# Antibody Fv designs against a Mesorhizobium KTSC domain-containing protein

Target, the KTSC domain-containing protein from Mesorhizobium sp.: MPSTSVRKTASDPERKVLSVWFVASGKRYEFEEVPPETFAAFTAAFAKGRFFNEHIRNRFRYRQVAAGNDAG

Starting Fv, with heavy (HC) and light (LC) chains each numbered sequentially: VH: EVQLVESGGGLVQPGGSLRLSCAASGFTISDGWMHWVRQAPGKGLEWVARIYPYTGRTRYADSVKGRFTISADTSKNTAYLQMNSLRAEDTAVYYCARNAPDDDELIGGPYYWGQGTLVTVSS VL: DIQMTQSPSSLSASVGDRVTITCRASQDITKGGSKSLAWYQQKPGKAPKLLIYWIDNLASGVPSRFSGSGSGTDFTLTISSLQPEDFATYYCQQTYSYQETFGQGTKVEIK

Modelled complex:
């Protein structure tokens, strides 16, 4: 498995959307229908990349968001 | 080698039921998500349903909602489409498809496809 | 939900021609910076094959003569120099909404 390094995250609990910015690709993705408890667990996780691979990747629908829409 | 093999298609009368299977090999279905997409003879593609086997989350096209159920049995590495109250307009080749393997691209949609199985709904 | 209308429905072209296929969404599918549009190729008797994802990303193994672009409601698949193996039907798909609709398809025939 290629390693995935998370540069930044942001959450919108009302929309249940988690944004993730990746170091290697330089891309931003929005993950949909993410429960608030998953946001909290991700925020508390020491190893963000490992948490992403175990709990986010392939668990939620997502979309790529164009560069220049940095919410953060 | 990633493979998806659909089965269970056939001739059925309106109002009848069929269950399609999509047997996966070369990957574990709980590591991704899967779709059913259909194509009526001589027509275009129509998205039908999606499942995330790990969480059990599902979504359906409006045209099949309430009649079709997508499911997965991770112990058999197989996805299913239960089709009830079948109509003539459900006649199609049904493809199963899955996302790409874990990679940095995050493609976001179907990448691997099966060969399709034909469902014919006719009196 | 969101309808995707492709143009033209069919075309005939010669090897070496530049071919442009358009896809129009019934509403803006790039709100919030979303890039939720893909292109597929389907040859007779075969399952579809992904060509382009997130509007303009070329899928692995797809020849560089294929490219995608667009924003708002208007999207384009371009084949810069048509080859005999490009005889196929092409579909766009929006994944902006949960009803992940396809366009009706564009059949490309080689003269």
């Amino acid at each position: 498995m290629p390693s995935t390094s998370v540069r930044k995250t942001a959450s919108d609990p009302e929309r249940k959307v988690l944004s993730v910015w990746f170091v290697a690709s330089g891309k931003r993705y929005e993950f949909e229908e993410v429960p608030p408890e998953t946001f909290a667990a991700f925020t508390a996780a020491f190893a963000k990349g490992r948490f992403f691979n175990e709990h986010i990747r392939n668990r939620f629908r997502y979309r790529q968001v164009a560069a220049g829409n940095d919410a953060g | 080698e990633v493979q998806l093999v659909e089965s269970g298609g056939g001739l059925v009368q309106p109002g009848g039921s069929l269950r399609l299977s999509c047997a996966a090999s070369g990957f574990t279905i709980s590591d991704g998500w899967m779709h059913w997409v259909r194509q009526a003879p001589g027509k275009g593609l129509e998205w039908v349903a999606r499942i995330y086997p790990y969480t059990g989350r599902t979504r359906y096209a409006d045209s099949v909602k309430g009649r079709f159920t997508i499911s997965a049995d991770t112990s058999k590495n197989t996805a299913y489409l239960q089709m009830n109250s079948l109509r003539a307009e459900d006649t199609a080749v049904y493809y199963c498809a899955r996302n790409a393997p874990d990679d940095d691209e995050l493609i976001g949609g179907p990448y691997y496809w099966g060969q399709g199985t034909l469902v014919t709904v006719s009196s | 939900d969101i309808q995707m209308t492709q143009s033209p429905s069919s075309l005939s072209a010669s090897v070496g021609d530049r071919v442009t296929i358009t896809c129009r969404a019934s509403q803006d599918i790039t709100k919030g910076g979303s890039k939720s549009l893909a292109w597929y190729q389907q040859k007779p008797g075969k399952a579809p094959k992904l060509l382009i994802y997130w509007i303009d990303n070329l899928a692995s193994g797809v020849p560089s003569r294929f490219s995608g672009s667009g924003s708002g409601t208007d999207f384009t698949l371009t084949i810069s120099s048509l080859q005999p193996e490009d005889f196929a039907t092409y579909y766009c798909q929006q994944t902006y909404s949960y009803q992940e609709t396809f366009g009706q398809g564009t059949k490309v025939e080689i003269k």

All structures and binding outcomes here were computed rather than measured.

## CDR-L3 and the aromatic patch

The first design combined HC S30→G in CDR-H1 with LC Y96→F in CDR-L3. HC S30 had grazed target R59, and the LC Y96 backbone had hydrogen-bonded to target R63. With these mutations introduced, predicted affinity fell sharply, and the starting Fv remained the incumbent. The glycine brushed target N58 and R59, and the phenylalanine kept the backbone bond. Nearby LC Y98 lost its hydrogen bond to target E32, suggesting a small shift in CDR-L3, though the contacts did little to explain so large a drop.

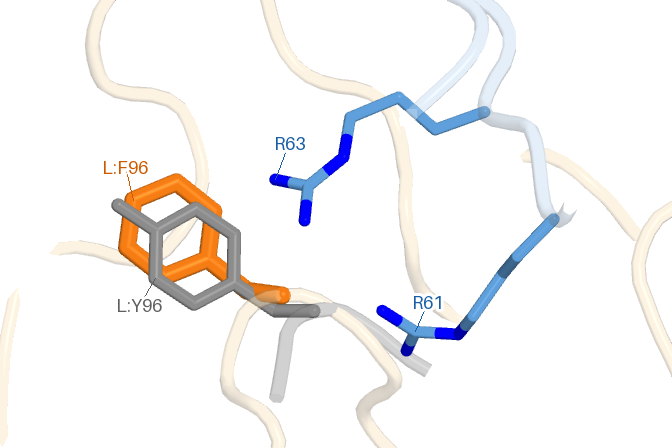
LC Y96→F beside target R61 and R63, with the old side chain gray, the new one orange and target residues blue. In every panel, a dashed line is a polar contact in that particular model; the text counts only contacts that most of the models share.

Next came HC W33→F in CDR-H1 and HC L106→F in CDR-H3. The tryptophan had rested against target N58 and Y62, and the leucine against target F22, Y29 and Y62. This variant behaved as an improved binder in the model and became the incumbent. HC F33 only skimmed target N58, while HC F106 kept the leucine's partners and also reached target R57 and the helix residue F52. A ring plausibly suited this aromatic patch, but the gain could have come from either mutation.

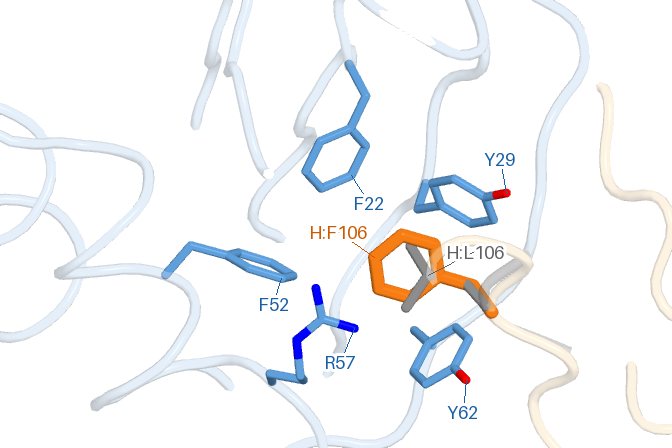
HC L106→F among target F22, Y29, F52, R57 and Y62.

HC R50→P, HC F106→K and LC S36→T were then tested together. HC R50, in CDR-H2, had sat close to the like charge of target R61, HC F106 had occupied the aromatic patch, and LC S36, in CDR-L1, had lightly touched target R63. According to the prediction, the variant bound far worse than the incumbent. No reliable pose emerged. Burying a lysine among aromatic rings near an arginine was probably costly, and proline may have distorted the strand leading into CDR-H2.

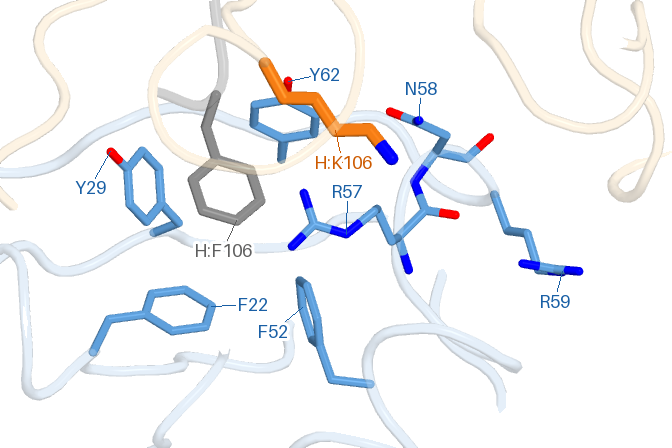
HC F106→K, laid onto the incumbent's pose, with target F22, Y29, F52, R57 and Y62.

## The arginine-rich loop and adjoining strand

Another design paired HC T55→S in CDR-H2 with HC D104→N in CDR-H3. The threonine had made marginal contact with target R59, and the aspartate had formed a salt bridge with target R57. Carrying both, the binder was predicted to be impaired relative to the incumbent. Neither new residue held a steady contact. The backbones of HC D103 and G108 lost hydrogen bonds to target R57 and Y62, and HC Y52 lost its bond to the target R61 backbone. Neutralizing the aspartate may have loosened CDR-H3, despite new contacts made by HC G32 and F106.

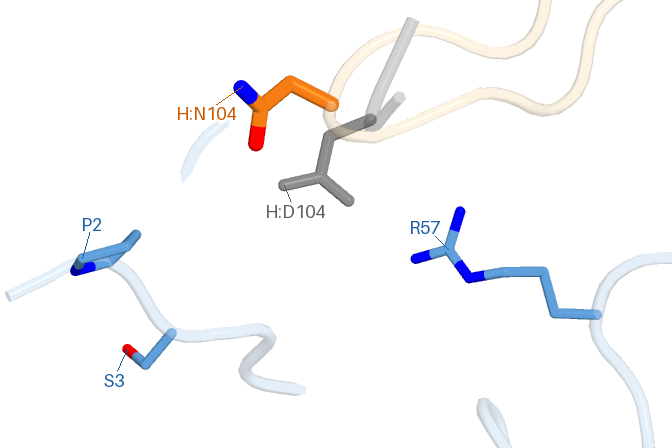
HC D104→N near target P2, S3 and R57.

HC Y54→R, LC S36→D and LC S97→T followed. The CDR-H2 tyrosine had lain against target R59, LC S36 had grazed target R63, and the LC S97 backbone had bonded to target R61. The modelled mutations appeared to impair binding severely, and the incumbent stood. The complex could not be placed with confidence. An arginine facing target R59 may have been repelled, but the light-chain changes could also have been responsible.

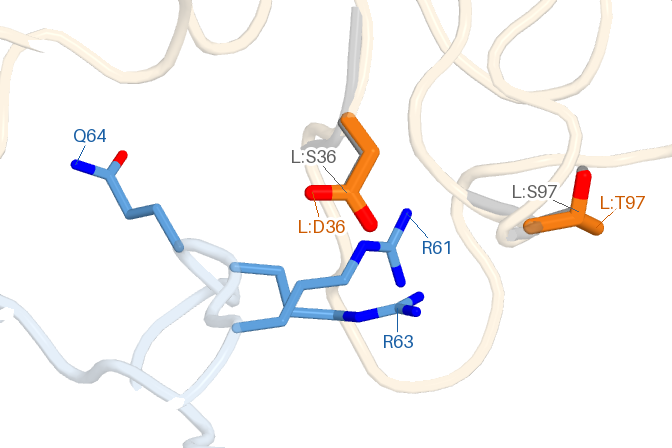
LC S36→D and LC S97→T, laid onto the incumbent's pose, with target R61, R63 and Q64.

The next pair was HC Y52→I in CDR-H2 and LC S34→A in CDR-L1. The tyrosine had covered target R59, F60 and R61 and hydrogen-bonded to the R61 backbone, while the serine had bonded to target R63. With these introduced, computed affinity rose, and the design became the incumbent. HC I52 packed against target R59 and F60, and LC A34 against target R63. HC F33 now reached target F60 and R61, and HC Y54 gained a hydrogen bond to target R59. The smaller isoleucine may have let its neighbours settle onto the loop, outweighing the hydrogen bonds lost at the mutated sites and in CDR-H3.

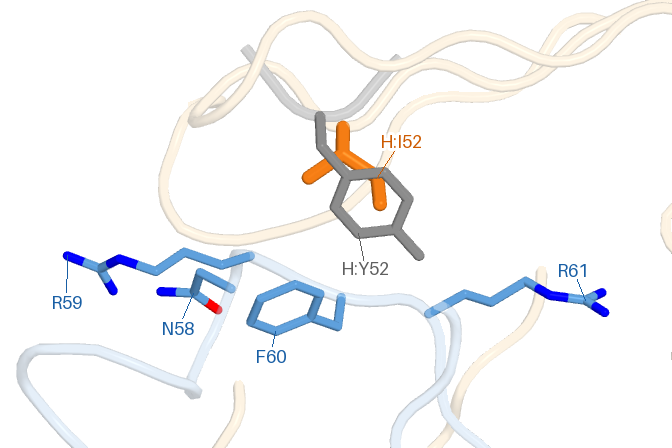
HC Y52→I against target N58, R59, F60 and R61.

## CDR-H3 and CDR-H2

HC Y54→H, D102→E and F106→Y were made together. HC Y54 had packed and hydrogen-bonded with target R59, HC D102 had held target R57 through a salt bridge, packing and a backbone bond, and HC F106 had filled the aromatic patch. In the model this variant behaved much like the incumbent, which was retained. The histidine preserved the interactions with target R59 and added packing on N58. The glutamate made no lasting contact, but HC Y106 stayed in the patch and hydrogen-bonded to target R57 and Y29. Gains and losses may have cancelled.

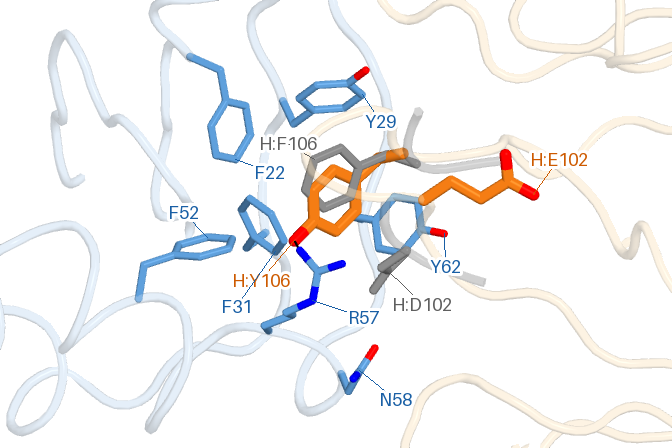
HC F106→Y and HC D102→E with target F22, Y29, F31, F52, R57 and Y62.

Within CDR-H2, HC I52→V was combined with HC R59→S. The isoleucine had packed against target R59 and F60, and the binder's arginine had formed a salt bridge with target E33. According to the prediction, this variant bound worse than the incumbent. Valine only brushed the loop, and serine had no stable partner. HC Y54 and LC Y98 also lost their hydrogen bonds to target R59 and E32. Thinner packing and the missing salt bridge were both plausible causes.

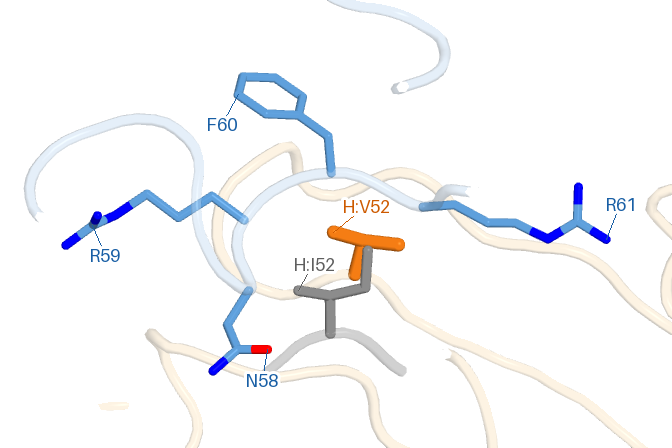
HC I52→V beside target N58, R59, F60 and R61.

## The platform under target residues 58–64

A light-chain design carried LC W54→S in CDR-L2 and LC S97→L in CDR-L3. The tryptophan had lain along target Y62, R63 and Q64, and the serine's backbone had bonded to target R61. With this pair, the binder was heavily impaired in predicted binding relative to the incumbent. The model found no dependable pose. Serine could hardly replace a broad ring against the strand, and leucine may have crowded CDR-L3.

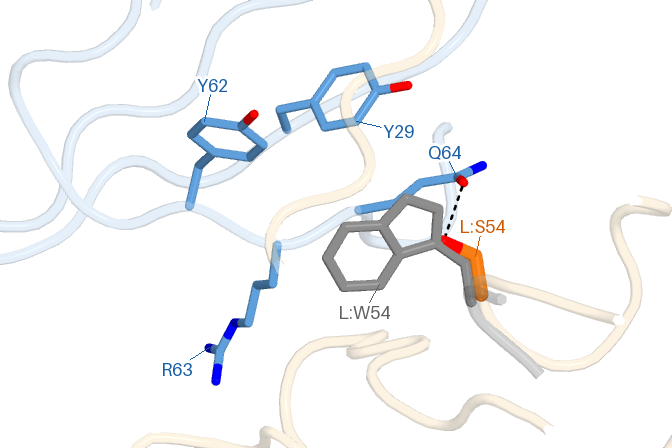
LC W54→S with target Y29, Y62, R63 and Q64.

HC F33→W restored the original residue, alongside HC D104→S. The phenylalanine had contacted target N58, F60, R61 and Y62, whereas the aspartate had no steady partner in this incumbent. The modelled pair appeared to weaken binding greatly and was dropped. Tryptophan kept those contacts except N58, serine grazed target P2, and LC Y98 lost its bond to target E32. The larger ring may have fitted poorly, or the aspartate may have supported CDR-H3 indirectly, since the earlier design that replaced it had also scored as a weaker binder.

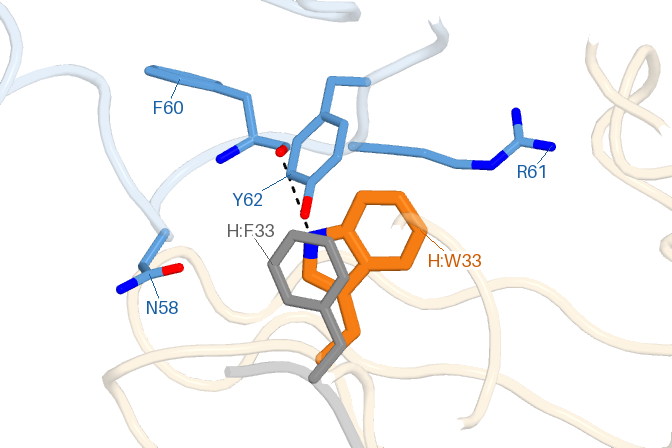
HC F33→W against target N58, F60, R61 and Y62.

HC D31→L in CDR-H1 was then paired with LC Y96→P. The aspartate had just reached target N58, and the tyrosine's backbone had bonded to target R63. With these introduced, predicted affinity fell steeply, leaving the incumbent in place. The leucine's backbone bonded to target N58. The proline packed against target R61 and R63, its backbone bond now going to R61. LC T95 lost its bond to target R61, and LC Y98 let go of both R61 and E32. Proline, which is rigid and lacks a backbone NH, probably reshaped CDR-L3.

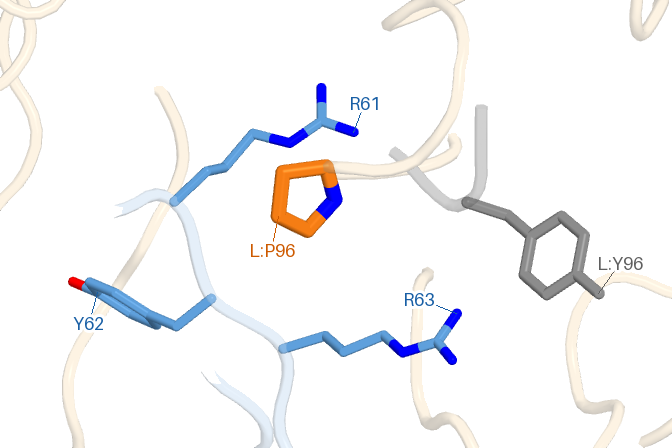
LC Y96→P with target R61, Y62 and R63, the incumbent laid onto the new pose.

## CDR-H3 and its neighbouring loops

HC D31→K, P101→S and D102→H came next. HC D31 had skimmed target N58, HC P101 had made no steady contact, and HC D102 had been salt-bridged to target R57. The variant behaved as an improved binder in the prediction and became the incumbent. The lysine and histidine touched the target only lightly, but HC S101 hydrogen-bonded to target R57. The HC D103 backbone regained its bond to that arginine, and HC D104 reached target F22 and the S25 backbone. Removing the proline may have let CDR-H3 settle more favorably, although no mutation was tested alone.

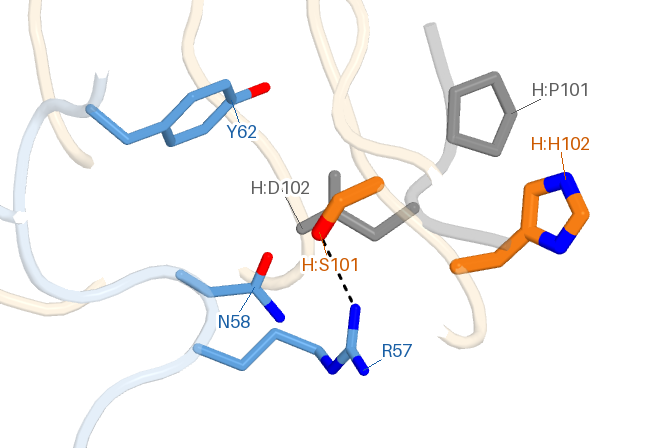
HC D102→H and HC P101→S near target R57, N58 and Y62.

The following design combined HC R50→N, HC F106→L and LC G33→K. HC R50 had remained near target R61, HC F106 had packed against target F22, Y29, F31, F52 and Y62, and LC G33 in CDR-L1 had shared a backbone hydrogen bond with target A66. According to the prediction, it bound about as well as the incumbent, which was kept. Asparagine removed the like-charge pairing but found no partner, and lysine kept the backbone bond while packing on target A66. Leucine reached the same residues as phenylalanine, suggesting that the patch needed hydrophobic bulk more than a ring.

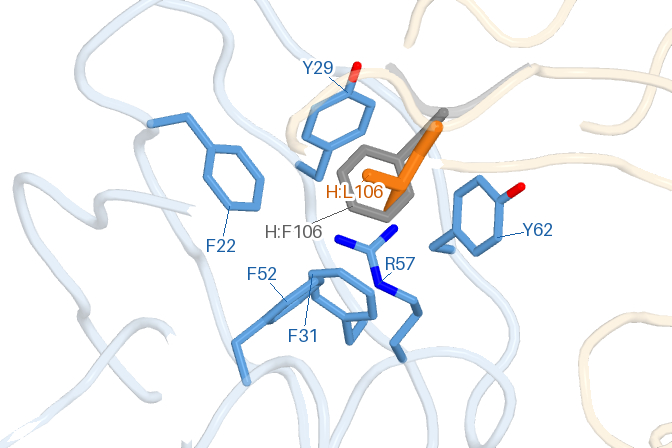
HC F106→L among target F22, Y29, F31, F52, R57 and Y62.

HC I52→N was tested with HC S101→P. The isoleucine had packed against target R59 and F60, and the serine had bonded to target R57. Carrying these, the binder was impaired in modelled binding relative to the incumbent. Asparagine traded the packing for a hydrogen bond to the target R59 backbone, and the proline's backbone bonded to target N58. HC F33 pulled away from target N58 and Y62. The new polar contacts, including a salt bridge from HC D104 to target R57, apparently did not make up for those lost.

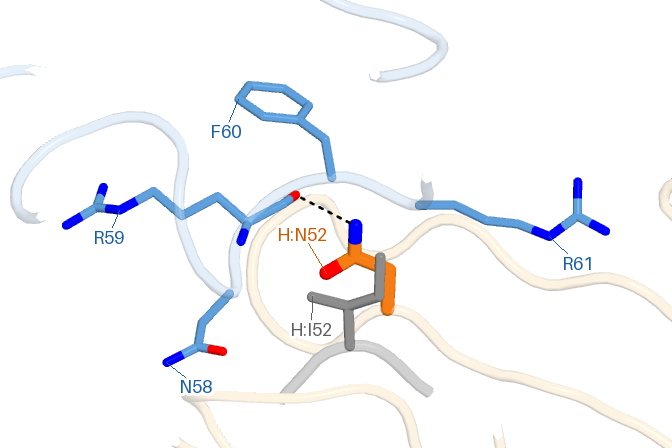
HC I52→N beside target N58, R59, F60 and R61.

HC F106→V was combined with LC T95→Q in CDR-L3. The phenylalanine had spanned the aromatic patch, and the threonine's backbone had bonded to target R61. The modelled pair appeared to impair binding strongly, so the incumbent stayed. Glutamine kept the backbone bond, but valine reached only target Y29 and Y62. HC D104 and LC Y98 lost their bonds to target S25 and E32. Valine was probably too short for the patch, though the glutamine may also have disturbed CDR-L3.

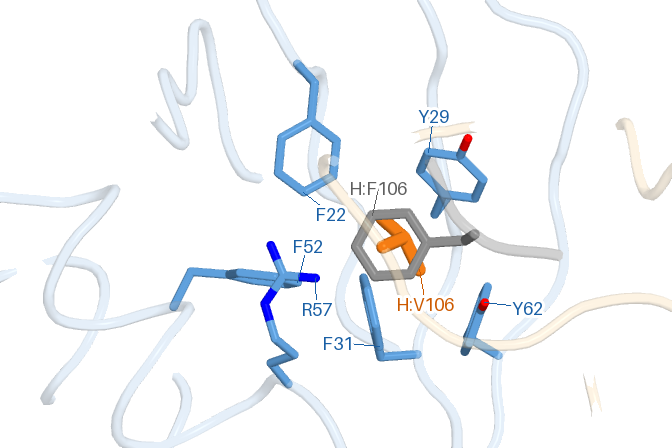
HC F106→V with target F22, Y29, F31, F52, R57 and Y62.

## What the predictions favored

The best design carried HC D31→K, W33→F, Y52→I, P101→S, D102→H and L106→F, with LC S34→A. Its interface was modelled with confidence, and it was predicted to bind far better than the starting Fv.

Final sequence: VH: EVQLVESGGGLVQPGGSLRLSCAASGFTISKGFMHWVRQAPGKGLEWVARIIPYTGRTRYADSVKGRFTISADTSKNTAYLQMNSLRAEDTAVYYCARNASHDDEFIGGPYYWGQGTLVTVSS VL: DIQMTQSPSSLSASVGDRVTITCRASQDITKGGAKSLAWYQQKPGKAPKLLIYWIDNLASGVPSRFSGSGSGTDFTLTISSLQPEDFATYYCQQTYSYQETFGQGTKVEIK

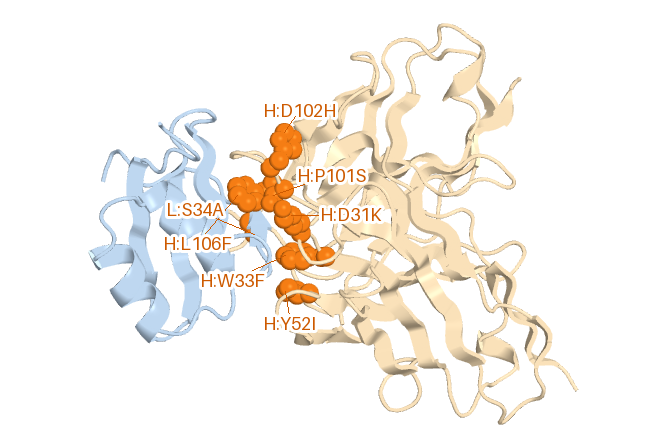
The whole final complex, with the target pale blue, the binder pale orange and side chains that differ from the start as orange spheres.

Because mutations always came in groups, these preferences remained inferences. The predictions favored a large hydrophobic residue at HC 106, against target F22, Y29, F31, F52 and Y62. Phenylalanine, tyrosine and leucine all appeared workable, while designs with valine or lysine fared badly.

Along target residues 57–61, they favored phenylalanine at HC 33, isoleucine at HC 52 rather than valine or asparagine, and a hydrogen-bonding ring at HC 54. Serine at HC 101 could bond to target R57, where a salt bridge appeared dispensable. HC D104 and the pairing of HC R59 with target E33 seemed worth keeping.

On the light chain, they favored the broad ring of LC W54 against target residues 62–64, a small residue at LC 34, and an unchanged CDR-L3. Every design that mutated LC 95, 96 or 97 was predicted to bind far worse, and loss of the hydrogen bond from LC Y98 to target E32 repeatedly accompanied weaker predicted binding. The changes to avoid were new prolines, a positive charge in the aromatic patch, and anything that displaced CDR-L3 from target R61.